# Side-chain edits in a minibinder against a DUF1990 domain-containing protein

The target was a DUF1990 domain-containing protein from Micrococcales.

Target sequence: MISTEPGATRWAPTDDSHRRSEVTGSVGRGHDDWERAAAGVLRWAVKTRSGFSVDDDSPVVAGRRTLVTARVAGITVVEPVEVVEVVERSDRVGFSYRTLPGHPVSGEEAFIVHRDGDEVLLTIRSLTRPAPQQPWRALHPVLRVAQRVARRRYLRALVSSRR

Starting binder sequence: MRRRVLSSGIAAVILSWEHDGRLFRLQIVRAETDEGIEYFPAVAVYDRRTRRRQLYELIVDDDGASLEPLDDDAADRDRVLRELFRRLGLRPR

This is the structural model for those sequences.
Amino acid sequence: MISTEPGATRWAPTDDSHRRSEVTGSVGRGHDDWERAAAGVLRWAVKTRSGFSVDDDSPVVAGRRTLVTARVAGITVVEPVEVVEVVERSDRVGFSYRTLPGHPVSGEEAFIVHRDGDEVLLTIRSLTRPAPQQPWRALHPVLRVAQRVARRRYLRALVSSRR
Amino acid sequence: MRRRVLSSGIAAVILSWEHDGRLFRLQIVRAETDEGIEYFPAVAVYDRRTRRRQLYELIVDDDGASLEPLDDDAADRDRVLRELFRRLGLRPR
């Protein structure tokens, strides 16, 4: 069983069937940045500020199914997902979701806001593989490029625009 | 092992657009080969002025994108690669 383990500080997945990615970036410092990033991450802000939309941006709960819609290059891709785990602690707030049938990619992804002293960080973990059905499986190499670009945008999504 | 394509058709059209008098289409081809059924991304190009048609298999890996002609006319390969970079961000290999 695959897991991005959003509650775990260290992540060392043993699954060999998925491509693994873990990236971290700073999104701010101090209490106000923490409160804003932690609230935003639970409302899908990483996605919605990166060119995606969601059909329900209320705070995530485990088991909720959400349609994430990407608008890329003039096309609309609907990405059904299910929230797997939600973490809300004083220094770590985030969630993971898994892809559902119909999604162009198969796997799990987590968005995690956490603190290191005064610094507020966003960590993104993903485990992905090609969708099982054609024609999506054949498109996967192109989708990997798109995913790499998207992760760069995710890291900027919660950064304060005030400065 | 190189496969031979015996017949092919369009399984899906992903995106169509026009630029500089050319119609481009990113599509998925379903091909019957001597090694079985294969699906692969392809780029079809139609030049409105010359009425020429070209079809390329699109190959994308960690080093970038390249095109392999699927018919006899491959004169515009580099132009099509540049257009894929401009329109889709696919860096040429």
């Amino acid at each position: 069983m695959i897991s991005t383990e959003p509650g775990a500080t260290r992540w060392a997945p043993t699954d060999d069937s998925h491509r693994r990615s873990e990236v971290t970036g700073s999104v701010g410092r101090g209490h106000d940045d923490w409160e804003r990033a932690a609230a935003g991450v639970l409302r899908w802000a990483v996605k919605t500020r990166s060119g995606f939309s969601v059909d329900d941006d209320s705070p995530v709960v485990a088991g909720r199914r959400t349609l994430v819609t990407a608008r890329v290059a003039g096309i609309t891709v609907v990405e059904p997902v299910e929230v797997v785990e939600v973490v809300e602690r004083s220094d770590r707030v985030g969630f993971s979701y898994r892809t559902l049938p119909g999604h162009p990619v198969s796997g799990e992804e987590a968005f995690i806001v956490h603190r290191d002293g005064d610094e507020v960080l966003l960590t993104i973990r993903s485990l992905t593989r090609p969708a099982p059905q054609q024609p999506w499986r054949a498109l996967h190499p192109v989708l990997r490029v798109a995913q790499r670009v998207a992760r760069r945008r995710y890291l900027r999504a919660l950064v304060s625009s005030r400065r | 092992m190189r496969r031979r394509v015996l017949s092919s058709g369009i399984a899906a059209v992903i995106l169509s657009w026009e630029h500089d008098g050319r119609l481009f289409r990113l599509q998925i081809v379903r091909a019957e080969t001597d090694e079985g059924i294969e699906y692969f991304p392809a780029v079809a190009v139609y030049d409105r002025r010359t009425r020429r048609r070209q079809l390329y298999e699109l190959i994308v890996d960690d080093d970038g994108a390249s095109l392999e002609p699927l018919d006899d006319d491959a004169a515009d390969r580099d132009r099509v690669l540049r257009e894929l970079f401009r329109r889709l961000g696919l860096r040429p290999r």

All structures and binding changes here were computed from modelled interfaces, and none was measured.

## p.Asp62Met and p.Leu90Ile

Predicted affinity for p.Asp62Met with p.Leu90Ile fell steeply from that of the starting design, the first incumbent. Both positions lay in binder loops, where Asp62 had formed a salt bridge with target Arg19 and Leu90 had rested against target Val145. The variant could not be placed on the target reliably. Uncharged methionine cannot form that salt bridge, which may have mattered, but the two effects could not be separated.

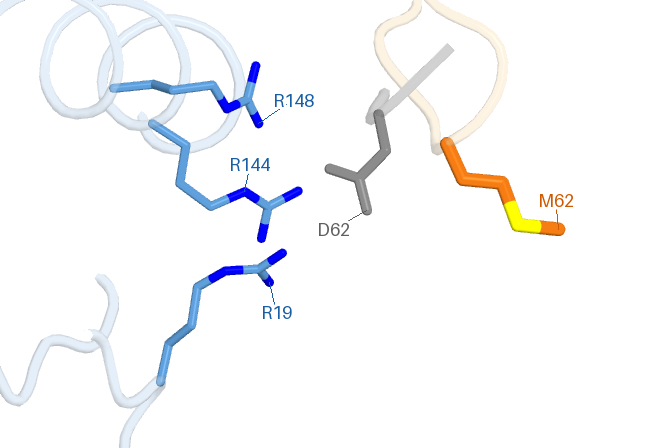
The p.Asp62Met edit is shown with the variant laid onto the earlier pose, the old side chain gray, the new one orange, and target Arg19, Arg144 and Arg148 blue. Only one of the repeated predictions is pictured each time, with dashes for its possible hydrogen bonds; the text follows the consensus of the predictions, so the two can differ.

## p.Tyr39Asn

The thing to know about p.Tyr39Asn is that it greatly weakened the predicted interaction. Tyr39, on the binder's third strand, had lain against Gln134 in a target loop, and without it no dependable pose emerged. Asparagine is polar but short, so the ring's reach and broad surface were probably what the site had used.

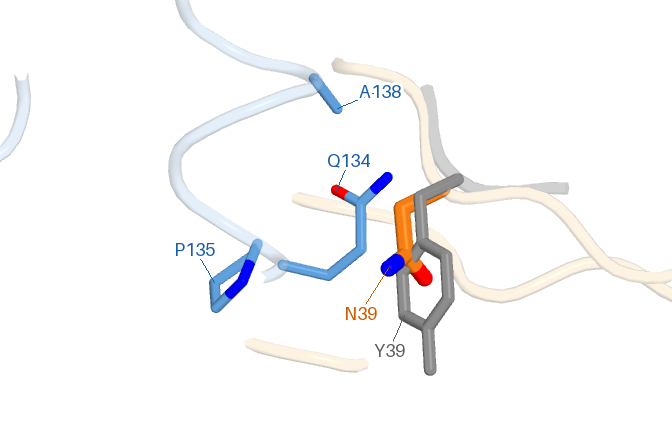
The p.Tyr39Asn edit is shown near target Gln134, Pro135 and Ala138, with the variant laid onto the earlier pose.

## p.Gly89Gln

The binder with p.Gly89Gln was expected to bind more avidly than the incumbent, and replaced it. Gly89, in the loop near the binder's C-terminus, had made no lasting target contact. Glutamine reached Val149 on a target helix, and binder Leu15 also gained a contact with target Ala73. Although its tip is polar, glutamine has methylene groups that can cover a nonpolar neighbor, a plausible source of the gain.

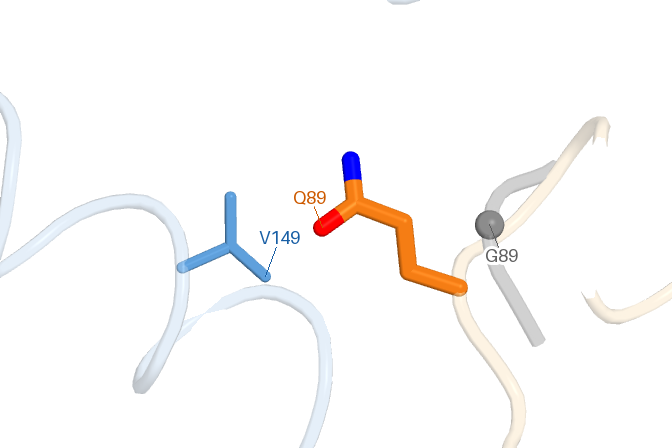
The p.Gly89Gln edit is shown beside target Val149.

## p.Ile28Leu and p.Gln89Leu

The variant with p.Ile28Leu and p.Gln89Leu was predicted to bind far worse, and the incumbent stayed. Ile28, on the binder's second strand, had met target Pro135 and Leu139, while Gln89 had met Val149. The variant had no trustworthy pose, so its contacts could not be read. Leucine is as hydrophobic as isoleucine but branches farther from the backbone, so a shape mismatch at 28 was possible, as was a cost from replacing Gln89.

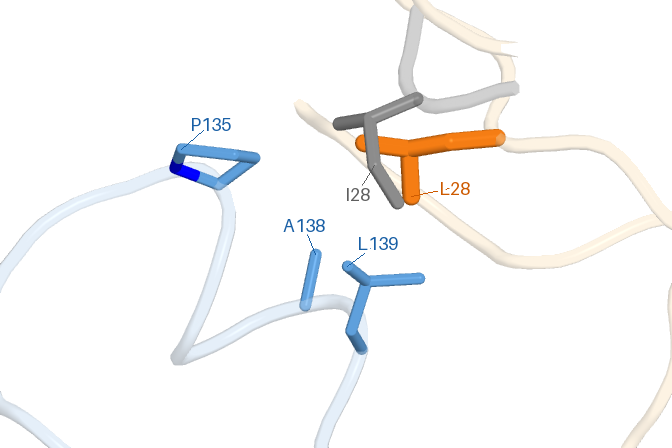
The p.Ile28Leu edit is shown with target Pro135, Ala138 and Leu139.

## p.Ile28Val

The computed verdict on p.Ile28Val was beneficial, and this variant became the incumbent. Valine touched the same target residues as isoleucine, Pro135 and Leu139, so the contacts alone did not explain the gain. Valine keeps the beta branching that suits a strand while shedding one carbon, and it may have sat more comfortably against the target helix.

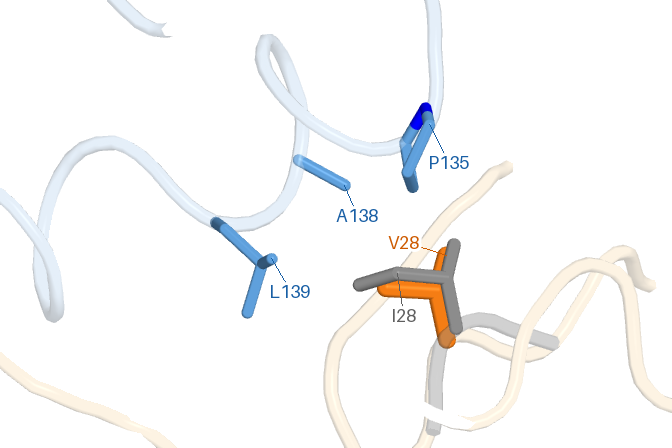
The p.Ile28Val edit is shown with target Pro135, Ala138 and Leu139.

## p.Leu15Glu

In this binder, p.Leu15Glu sharply reduced predicted binding and was dropped. Leu15, on the first strand, had leaned on target Ala73. The variant adopted a different pose, in which Glu15 formed salt bridges with target Arg152 and Arg153. A carboxylate was probably unwelcome at the original nonpolar spot, and new ion pairs in another pose did not amount to a better interface.

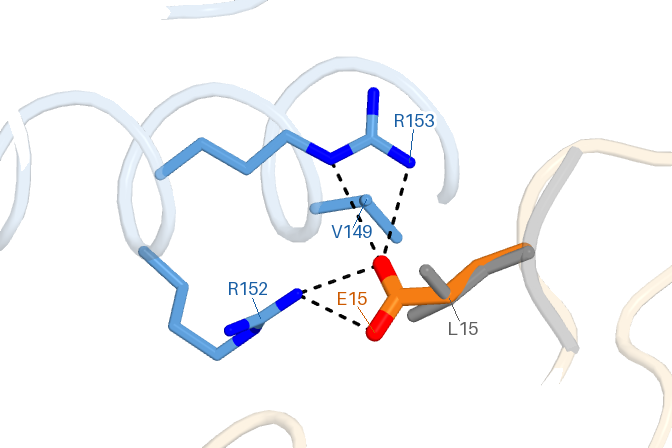
The p.Leu15Glu edit is shown near target Val149, Arg152 and Arg153, with the old binder laid onto the new pose.

## p.Ala11Tyr and p.Arg25Glu

Predicted affinity for p.Ala11Tyr with p.Arg25Glu improved on the incumbent, and both edits were carried forward. On the binder's first strand, Ala11 had made no steady contact, whereas Tyr11 lay against target Gln134 and Pro135. Position 25, on the second strand, had no persistent target contact as either residue. Aromatic rings pair well with proline, making tyrosine the more visible explanation, but the charge reversal could have contributed indirectly.

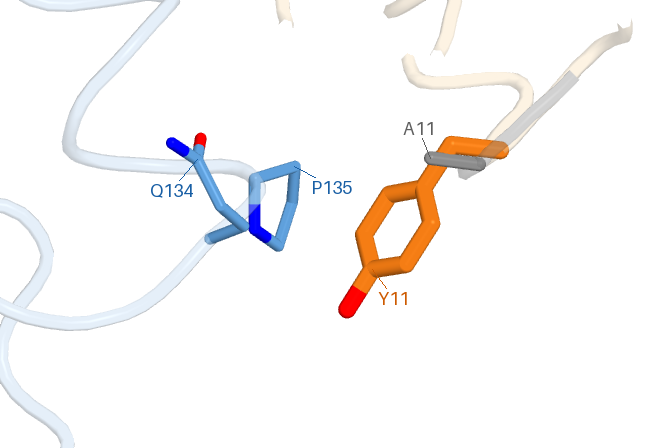
The p.Ala11Tyr edit is shown with target Gln134 and Pro135.

## p.Ala42Val and p.Gln89Gly

The main point about p.Ala42Val with p.Gln89Gly is that the pair severely weakened the modelled interaction, so neither was kept. Binder position 42, on the third strand, had no steady target contact before or after. Restoring Gly89 gave up the Val149 contact and left only a graze of target Val145, although binder Val28 picked up target Ala138. This agreed with the earlier benefit of glutamine, though the bulkier Val42 might also have strained the binder.

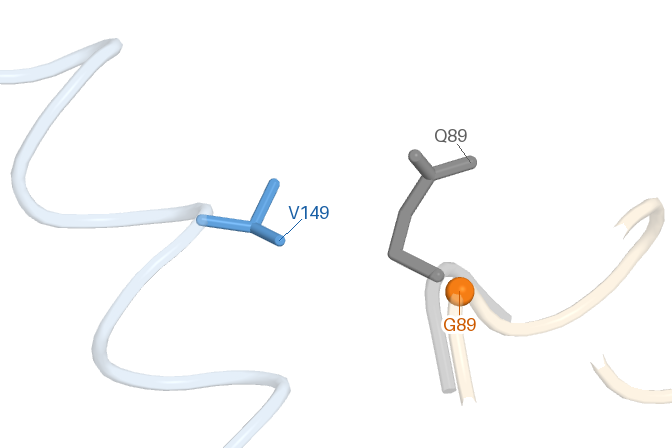
The p.Gln89Gly edit is shown beside target Val149.

## p.Val28Phe

The binder with p.Val28Phe was expected to bind much less avidly than the incumbent and was set aside. Val28 had fitted against target Pro135 and Leu139, but phenylalanine left no credible pose. Since trimming isoleucine to valine had helped, the simplest inference was that this space was too tight for a ring.

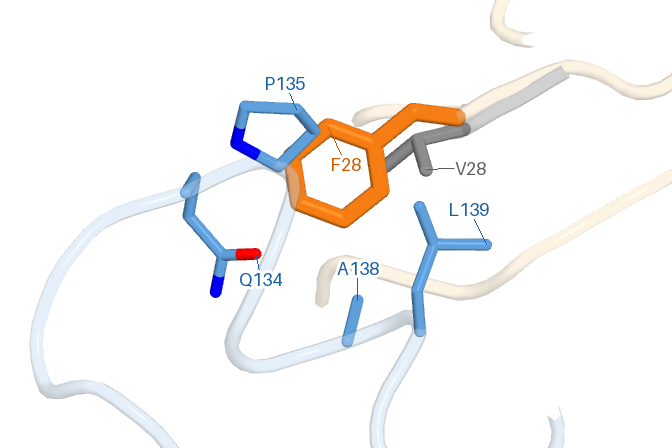
The p.Val28Phe edit is shown near target Gln134, Pro135, Ala138 and Leu139, with the variant laid onto the earlier pose.

## p.Leu26Thr and p.Leu58Phe

The variant with p.Leu26Thr and p.Leu58Phe bound far worse in the prediction, leaving the incumbent in place. Leu26, on the binder's second strand, had contacted target Leu139, and Leu58, on the fourth, had just brushed target Val142. No reliable pose remained. Threonine offers less nonpolar surface and phenylalanine demands more room, so either could have spoiled the fit.

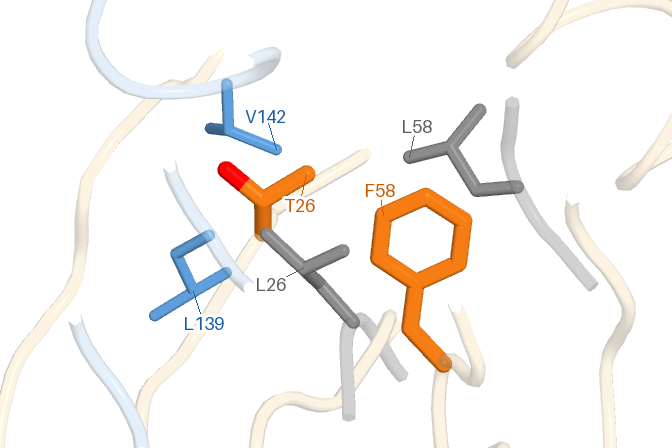
The p.Leu26Thr and p.Leu58Phe edits are shown with target Leu139 and Val142.

## p.Tyr11Glu and p.Leu90Ile

The computed verdict on p.Tyr11Glu with p.Leu90Ile was strongly detrimental, and both were discarded. Where binder Tyr11 had covered target Gln134 and Pro135, glutamate only skimmed Gln134. Ile90 retained the contact with target Val145, but neighboring Gln89 lost Val149, while Val28 gained Ala138. Losing the ring was a plausible cost. However, p.Leu90Ile had now appeared in two badly predicted variants, and its branching may have disturbed the loop.

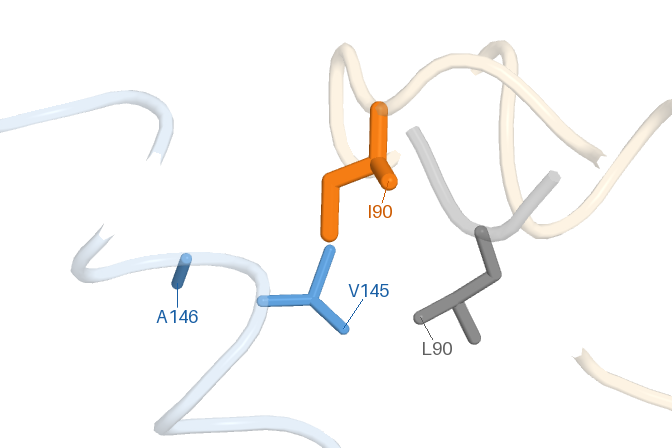
The p.Leu90Ile edit is shown near target Val145 and Ala146, with the old binder laid onto the new pose.

## p.Phe40Ile and p.Leu90Pro

In this binder, p.Phe40Ile with p.Leu90Pro reduced predicted binding, and the incumbent remained. Position 40, on the third strand, made only glancing contact with target Ala138 as either residue. Pro90 met target Val149 instead of Val145, binder Gln89 lost Val149, and Val28 again gained Ala138. Proline restricts the backbone and may have repositioned the loop, though a cost from removing the Phe40 ring could not be excluded.

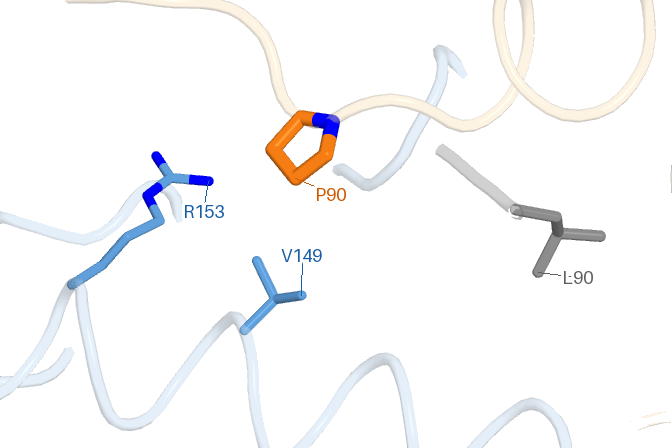
The p.Leu90Pro edit is shown near target Val149 and Arg153, with the old binder laid onto the new pose.

## p.Ala12Met and p.Arg87Phe

Predicted affinity for p.Ala12Met with p.Arg87Phe rose above the incumbent's, and this variant took over. Met12, on the binder's first strand, kept alanine's contact with target Pro135. Arg87, in the binder's helix, had hydrogen-bonded to the backbone of target Ala73 in the starting design, but by now only grazed Val72 and Ala73. Phe87 settled against Ala73.

Both edits offered more hydrophobic surface to nonpolar partners, a likely benefit that could not be assigned to either alone. Binder Val28 also gained target Ala138, but that contact had appeared in poorer variants too.

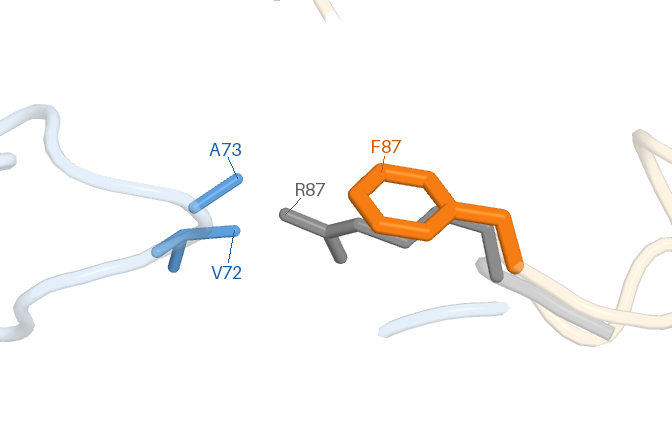
The p.Arg87Phe edit is shown with target Val72 and Ala73.

## p.Phe40Trp and p.Gln89Ala

The thing to know about p.Phe40Trp with p.Gln89Ala is that the pair greatly weakened the predicted interaction and was not retained. Binder Trp40, despite its size, only brushed target Ala138, as phenylalanine had. Ala89 traded glutamine's firm Val149 contact for faint ones with target Val149 and Arg153. Binder Leu90 gained target Ala146 and Val149, but Tyr11 lost Pro135. Changes at such separate sites suggested that the binder had shifted, perhaps through crowding at 40 or lost reach at 89.

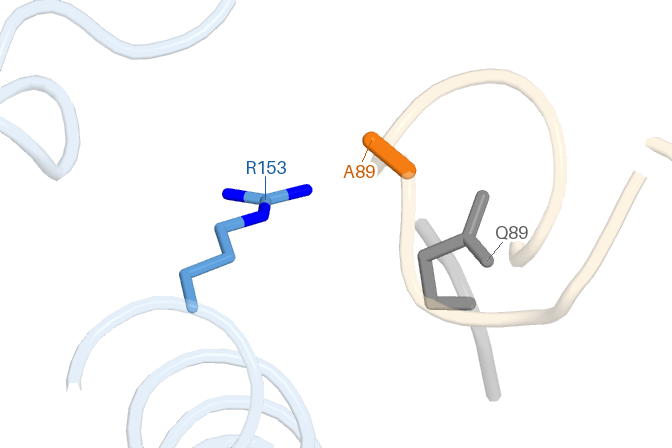
The p.Gln89Ala edit is shown near target Arg153, with the old binder laid onto the new pose.

## p.Pro41Val and p.Leu58Glu

The binder with p.Pro41Val and p.Leu58Glu was expected to bind far less avidly than the incumbent and was also dropped. Pro41, on the third strand, had sat against target Ala138, and Leu58 had lightly touched target Val142. The variant yielded no convincing pose. Removing proline's backbone constraint or putting a charge beside a nonpolar helix face could each have been responsible.

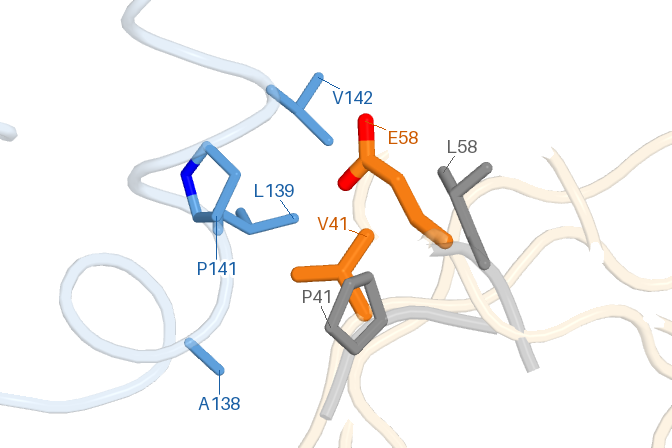
The p.Pro41Val and p.Leu58Glu edits are shown near target Ala138, Leu139, Pro141 and Val142, with the variant laid onto the earlier pose.

## The resulting design and its target site

The best design overall carried p.Ala11Tyr, p.Ala12Met, p.Arg25Glu, p.Ile28Val, p.Arg87Phe and p.Gly89Gln. It was predicted to bind far better than the starting design, with a confidently modelled interface.

Final binder sequence: MRRRVLSSGIYMVILSWEHDGRLFELQVVRAETDEGIEYFPAVAVYDRRTRRRQLYELIVDDDGASLEPLDDDAADRDRVLRELFRFLQLRPR

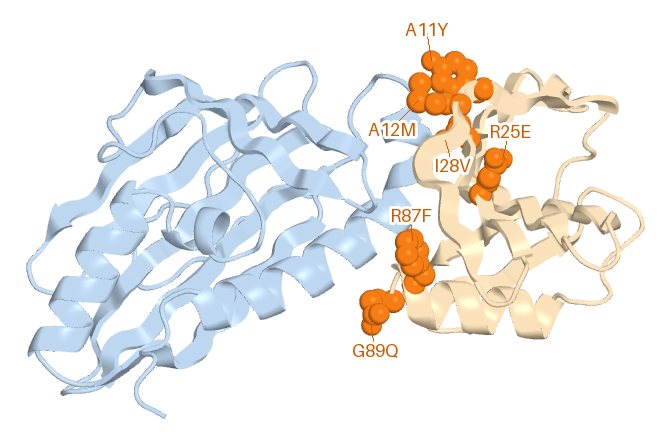
The whole final complex is shown with the target pale blue, the binder pale orange, and side chains that differ from the start as orange spheres.

The predictions favored mostly nonpolar coverage of the target's helical surface from Pro135 to Val149. Binder Tyr11, Met12, Ile14 and Val28 gathered around target Pro135, with Ile14 and Val28 also meeting Leu139, and Val28 and Pro41 meeting Ala138. Binder Val60, Leu90 and Gln89 covered target Pro141, Val145 and Val149, respectively. Alongside, binder Tyr11 and Tyr39 met target Gln134, Leu15 and Phe87 met Ala73, Leu15 also reached Ile75, and Asp62 paired with Arg19.

Single edits gave the firmest predicted preferences: a small, beta-branched hydrophobe at binder position 28, tyrosine over asparagine at 39, leucine over glutamate at 15, and glutamine over glycine at 89. Paired edits more tentatively favored an aromatic ring at 11, larger hydrophobes at 12 and 87, an acid at 62, and leucine at 90. The predictions argued against bulk at 28, charge on the nonpolar patches, and changes that pulled the C-terminal loop's Gln89 away from target Val149.